Interviewer: What is the target, and where does the binder sit?

Designer: It is 7,8-dihydroneopterin aldolase from Alphaproteobacteria, an enzyme of folate synthesis. The site is a largely helical surface with an adjoining loop, mixing nonpolar side chains with acids and lysines.

Interviewer: The target sequence is: MGMGLNFANADKNERHVFIHGMKLKASIGIFDHEKARKQMIIIDVDLVVDDVPHDDDIENVVNYKLIVEDIEAYVEAGHVLLVEAMAEKIADICLKDEKVKRALVKIEKPEAFIHVGGVGVAVERCRD

The starting binder, a nanobody, is: QVQLQESGGGSVQAGGSLKLSCAASGRDSNVPAMGWFRQAPGQDREFVATIRGPRRTTYADSVKGRFTISRDNAKNTGYLQMNSLKPEDTAVYYCAARDAGSSTDESAFDYWGQGTQVTVSS

The predicted pose of the binder on its target:
Amino acid sequence: MGMGLNFANADKNERHVFIHGMKLKASIGIFDHEKARKQMIIIDVDLVVDDVPHDDDIENVVNYKLIVEDIEAYVEAGHVLLVEAMAEKIADICLKDEKVKRALVKIEKPEAFIHVGGVGVAVERCRD
Amino acid sequence: QVQLQESGGGSVQAGGSLKLSCAASGRDSNVPAMGWFRQAPGQDREFVATIRGPRRTTYADSVKGRFTISRDNAKNTGYLQMNSLKPEDTAVYYCAARDAGSSTDESAFDYWGQGTQVTVSS
Repeated sequence: MGMGLNFANADKNERHVFIHGMKLKASIGIFDHEKARKQMIIIDVDLVVDDVPHDDDIENVVNYKLIVEDIEAYVEAGHVLLVEAMAEKIADICLKDEKVKRALVKIEKPEAFIHVGGVGVAVERCRD
Repeated sequence: QVQLQESGGGSVQAGGSLKLSCAASGRDSNVPAMGWFRQAPGQDREFVATIRGPRRTTYADSVKGRFTISRDNAKNTGYLQMNSLKPEDTAVYYCAARDAGSSTDESAFDYWGQGTQVTVSS
């Protein structure tokens, strides 16, 4: 979901970086059937970073490949009870990159209800 | 809140093997990456190996081919299988973990164990 169109402010020299539609099988939820089986989740990440000259150099921009890999590793590492906790941890993962000023993380459980496209949470964290 | 506890250290003759374990516990102990460092007397702590997720491994050149890092997410435990041990491998081995990133520098690791002694005799 591209909810971050007004997320980065050009007057503050900000750039928007995103990871959308990241589909994973996750062990998540408080119910016994959720603890017994993984379910599909969809993760959207929207980041505000400093819009510094990149000089076409990967070292000068946020490496979203590393962020995707860390999210995958975290989700695979074990069971998480609350989608809020997962979203908060993923935001913290994103903020470990010093270039990231804000992270908006949305997690959706599309299989939770047969007549609903999905339920979930979105959390935002900022660098102090 | 993440606590790391090493085990499996001890003494072995050169050419032998040891397997170190690192159990993670505490609130939010689902760490994306685990690693091992070691420190011999009078030396700086040095990187040994790290594993990010289930398969992304990186090794110090001095241990490649001899050591294997792995993890069991169901047990929240990492392992370091050390084969063909040399006296130069004698050190205190520390388990470490991190929430994000791929740097092997010790300053990039957020959580540390107490260490376990490995001694390799000639």

How do they meet?

Designer: Every structure here, and every gain, loss or lack of change, is a computed estimate rather than a measurement. Numbering runs sequentially along each chain, without an antibody scheme.

In the binder's CDR1 loop, N30 and P32 lie against target Y74 and its neighbours. In CDR2, R52 forms salt bridges with target E69 and D70, and R56 with E69. In CDR3, D99 and D110 pair with target K89 and K96, respectively. Each design modifies the incumbent, the best so far.

Interviewer: What does N30L/D99L/A108D do?

Designer: By the model, this design is more likely to bind, and it becomes the incumbent. L30 still rests on target Y74, A77 and G78, losing a hydrogen bond to the H79 backbone while its own backbone bonds to K89. L99 gives up the K89 salt bridge but lies against K89 and K96. In CDR3, previously unengaged position 108 gains a backbone hydrogen bond to K96, and binder D28 gains one to K89. Leucines plausibly suit the tyrosine ring and the lysines' hydrocarbon stems, though no substitution earns individual credit.

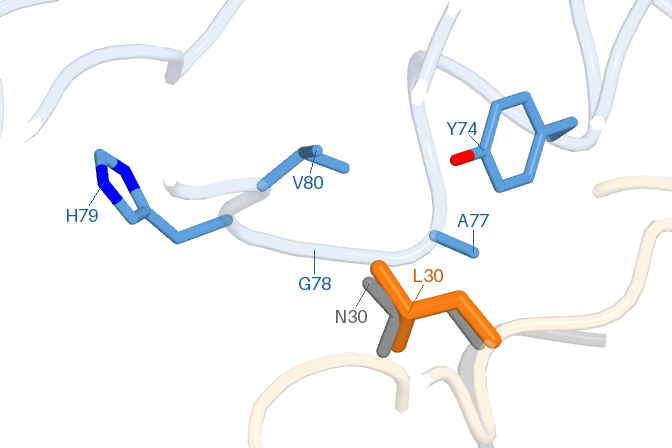
N30L beside target Y74, A77, G78 and H79, with the old side chain gray, the new one orange and target residues blue. In every panel, a dashed line is a polar contact in that particular model; the text follows the consensus of the predictions, so the two can differ.

Interviewer: How about G101I/D110N, both in CDR3?

Designer: Binding becomes far less likely in the model, so the incumbent stays. G101 had a backbone hydrogen bond to target D70, and D110 a salt bridge to K96. The variant has no reliable pose, so I can only infer that isoleucine crowds the helix or that the lost charge matters.

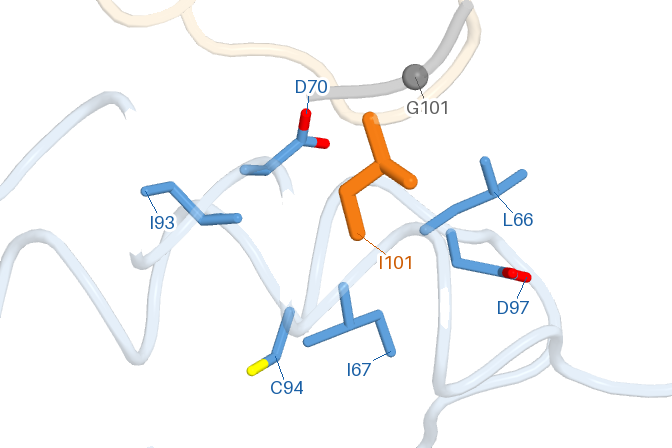
G101I with target L66, I67, D70 and I93.

Interviewer: And P54L in CDR2?

Designer: The model rates it more likely to bind, and it is carried forward. Proline had no steady contact, whereas leucine rests against target E76. Binder L99 also shifts from K96 onto D92 and I93, and the A100 backbone bonds to K96. Leucine may reach the glutamate's nonpolar stem, or removing proline may relax the loop.

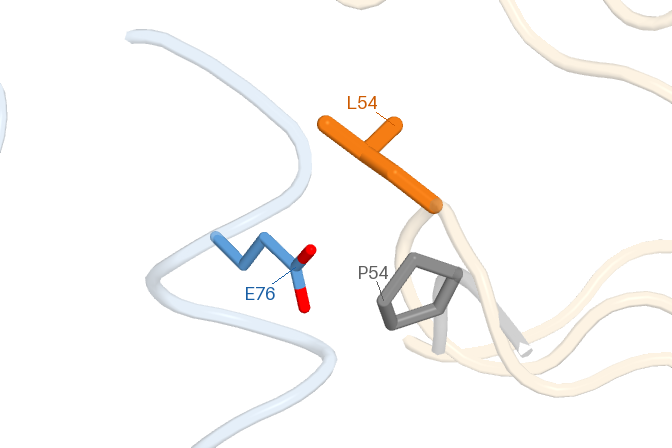
P54L beside target E76.

Interviewer: What happens with P32K/R98I/D110T?

Designer: It is far less likely to bind, by the model, and is dropped. P32 sat against target A73, Y74 and I93, CDR3's R98 grazed K96, and D110 paired with that lysine. No dependable arrangement emerges. Putting a charge on a nonpolar patch could be costly, as could losing the salt bridge.

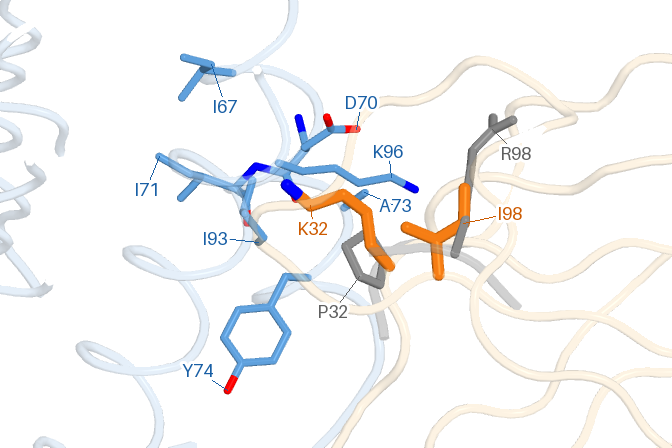
P32K and R98I overlaid on the earlier pose, with target A73, Y74, I93 and K96.

Interviewer: What about L30F/R52K/L99G?

Designer: The model makes binding far less likely, and the incumbent holds. L30 covered the target's Y74 patch, R52 engaged E69, D70 and the L66 backbone, and L99 lay across K89, D92 and I93. The new contacts are uncertain. Lysine keeps the charge, but phenylalanine may be too bulky, and glycine leaves no side chain to pack.

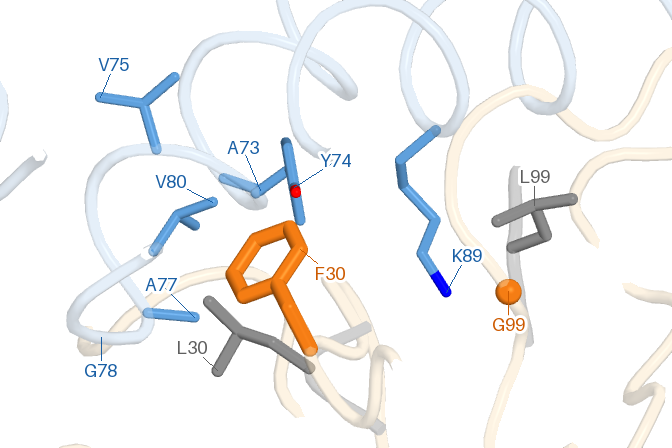
L30F and L99G overlaid on the earlier pose, with target Y74, A77, G78 and K89.

Interviewer: And R52M/L99F?

Designer: This design is also far less likely to bind, according to the model, and is set aside. Methionine cannot reproduce arginine's salt bridges, and a rigid ring may fit poorly where leucine met target K89, D92 and I93. Without a trustworthy pose, neither explanation is established.

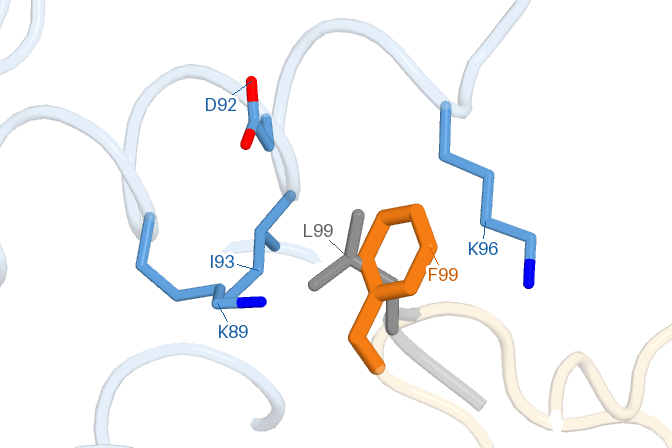
L99F with target K89, D92, I93 and K96.

Interviewer: How does D28P/V31N, in CDR1, fare?

Designer: Its modelled chance of binding falls sharply, so it is not kept. The D28 backbone bonded to target K89, while V31 only brushed A77. The variant cannot be placed confidently, but proline restricts the backbone and asparagine replaces a nonpolar side chain, so either might reshape the loop.

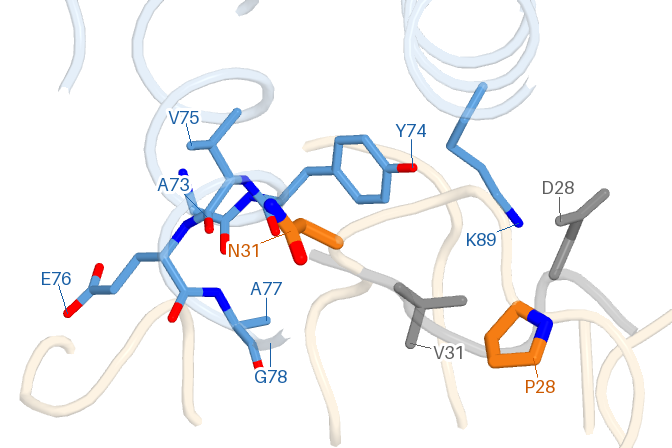
V31N and D28P overlaid on the earlier pose, with target Y74, A77 and K89.

Interviewer: What does R52D do alone?

Designer: By the model, it is about as likely to bind as the incumbent, which keeps its place. Arginine's salt bridges to target E69 and D70 disappear, along with its bond to L66. Aspartate instead touches A73, and binder L54 spreads onto E72 and A73, which may compensate. Even a charge reversal is tolerated here, so those salt bridges appear dispensable.

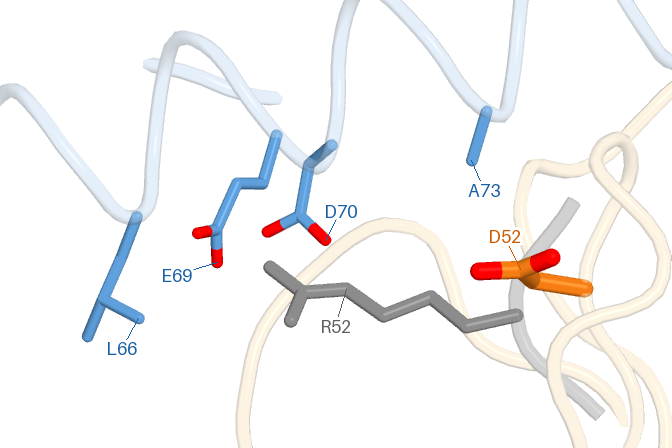
R52D with target L66, E69, D70 and A73.

Interviewer: And L30N/A100S/D108A, which restores two starting residues?

Designer: The model finds it far less likely to bind, and the incumbent remains. N30 still meets target Y74, A77 and G78 and bonds to the G78 and H79 backbones. However, the backbone bonds from binder positions 28 and 30 to K89 vanish, as do those from 100 and 108 to K96. S100 still touches I93 and K96, while A108 disengages. The new hydrogen bonds apparently fail to repay these losses.

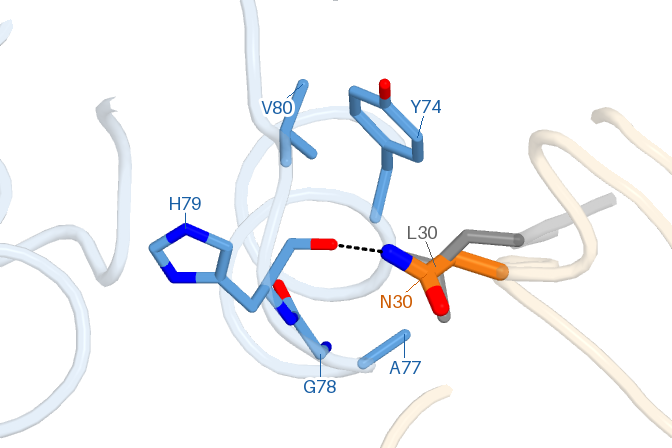
L30N with target Y74, A77, G78 and H79.

Interviewer: What comes of L30F/R52H/G53Y?

Designer: A design far less likely to bind in the model's view, and it is discarded. L30 lay on the target's Y74 patch, R52 reached its acids, and CDR2's G53 skimmed A73 and E76. No convincing pose shows the replacements' contacts, though rings at 30 or 53 might crowd the surface.

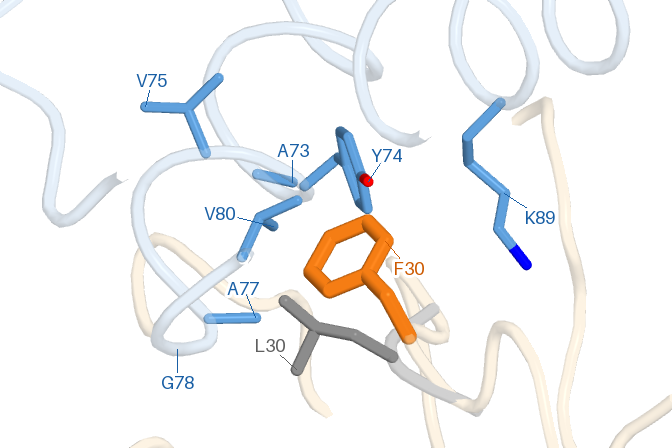
L30F overlaid on the earlier pose, with target Y74, A77, G78 and V80.

Interviewer: How about L30Y/R98Y?

Designer: Binding is again predicted to be far less likely, leaving the incumbent unchanged. The new geometry is unresolved. Tyrosine may not fit leucine's place beside target Y74, and although R98 hardly reached K96, it might help shape CDR3.

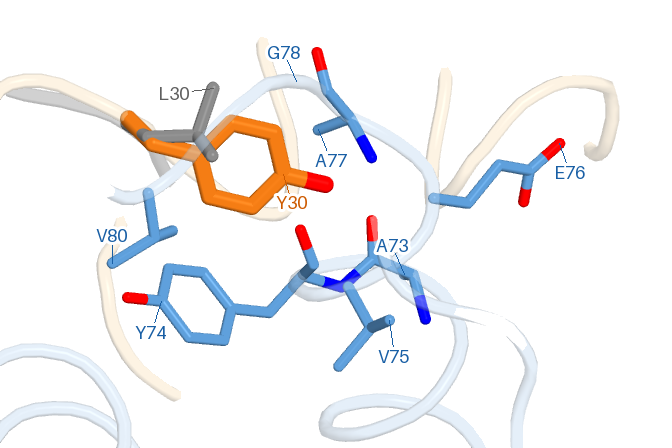
L30Y overlaid on the earlier pose, with target Y74, A77, G78 and V80.

Interviewer: And L30Y/P32Y/L54E?

Designer: The model judges it far less likely to bind, so none of these is retained. L30 and P32 both lay against target Y74, and L54 against E76. With no credible pose, I can only suggest that the tyrosines overfill their patch or that glutamate repels E76.

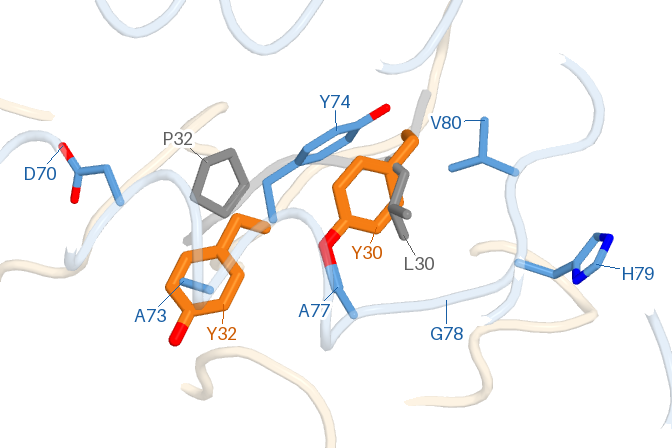
L30Y and P32Y with target A73, Y74, A77 and G78.

Interviewer: What about L30I/A100F/D110W?

Designer: It comes out far less likely to bind in the model and is dropped. Its contacts cannot be assigned reliably. Isoleucine branches closer to the backbone than the leucine beside target Y74, phenylalanine adds bulk where A100 met I93 and K96, and tryptophan cannot keep D110's salt bridge. Any of these could contribute.

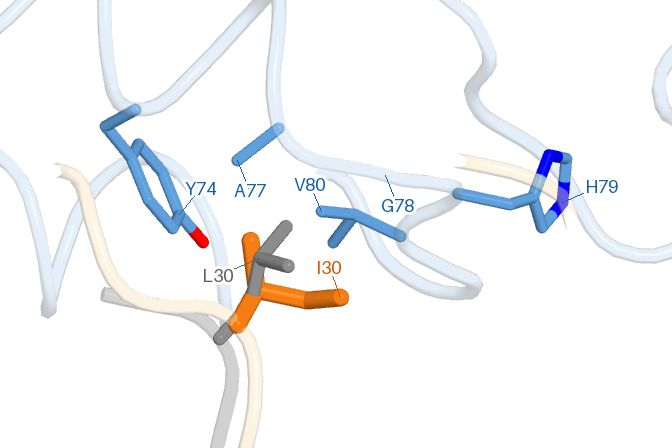
L30I with target Y74, A77, G78 and V80.

Interviewer: What does G53S/R56M do in CDR2?

Designer: It is less likely to bind, by the model, so the incumbent stands. Serine skims target A73 and E76 just as glycine did. Methionine loses arginine's contact with E69, and binder P32 leaves I93. These contacts do not clearly explain the decline; perhaps the loop needs glycine's flexibility.

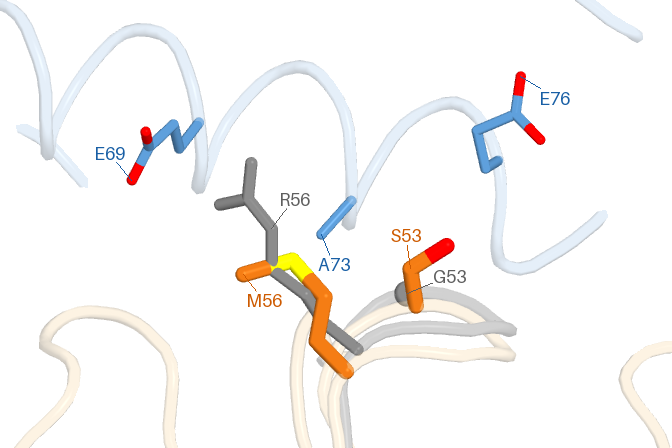
G53S and R56M with target E69, A73 and E76.

Interviewer: And R56N/S102D?

Designer: The model has it more likely to bind, making it the new incumbent. N56 also loses target E69, so that contact seems unnecessary. In CDR3, D102 settles against L66, which serine only grazed. Binder R52 gains packing against E69 and L99 against K96, while positions 100 and 108 lose their backbone bonds to K96. A closer fit may outweigh those losses, but the substitutions' effects cannot be separated.

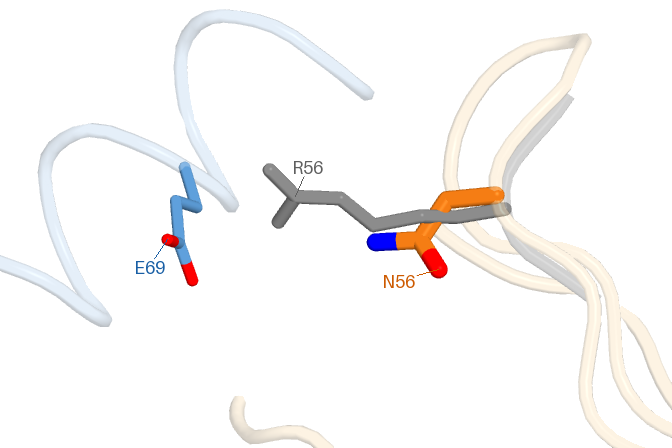
R56N beside target E69.

Interviewer: Which design is best overall?

Designer: The one carrying N30L/P54L/R56N/D99L/S102D/A108D. By the model it is far more likely to bind than the start, with moderate confidence in the predicted interface.

Its sequence is: QVQLQESGGGSVQAGGSLKLSCAASGRDSLVPAMGWFRQAPGQDREFVATIRGLRNTTYADSVKGRFTISRDNAKNTGYLQMNSLKPEDTAVYYCAARLAGDSTDESDFDYWGQGTQVTVSS

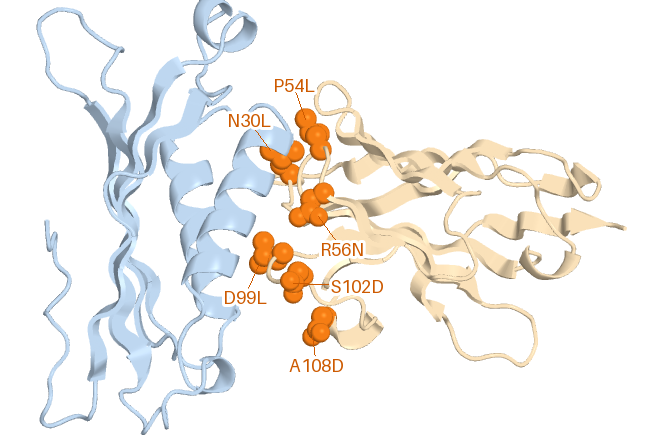
The whole final complex, with the target pale blue, the binder pale orange and side chains that differ from the start as orange spheres.

Interviewer: So what does this target want from a binder?

Designer: The predictions favor medium-sized nonpolar side chains: binder L30 on target Y74, A77 and G78, L99 on D92, I93 and K96, and L54 on E76. Only L54's benefit is isolated. Around them, they favor compact residues at 32, 53, 100 and 101, an acid at 110 facing K96, and a CDR1 backbone able to bond to K89. Binder R55 pairs with target E76, and D102 rests on L66, while positive charge at 52 and 56 appears optional.

They disfavor aromatic rings at 30, 32, 53, 99 and 100, proline at 28, and removing the charge at 110. Those warnings all come from combined substitutions, but together they point toward leucine-sized packing, preserved loop shapes and a retained salt bridge to target K96.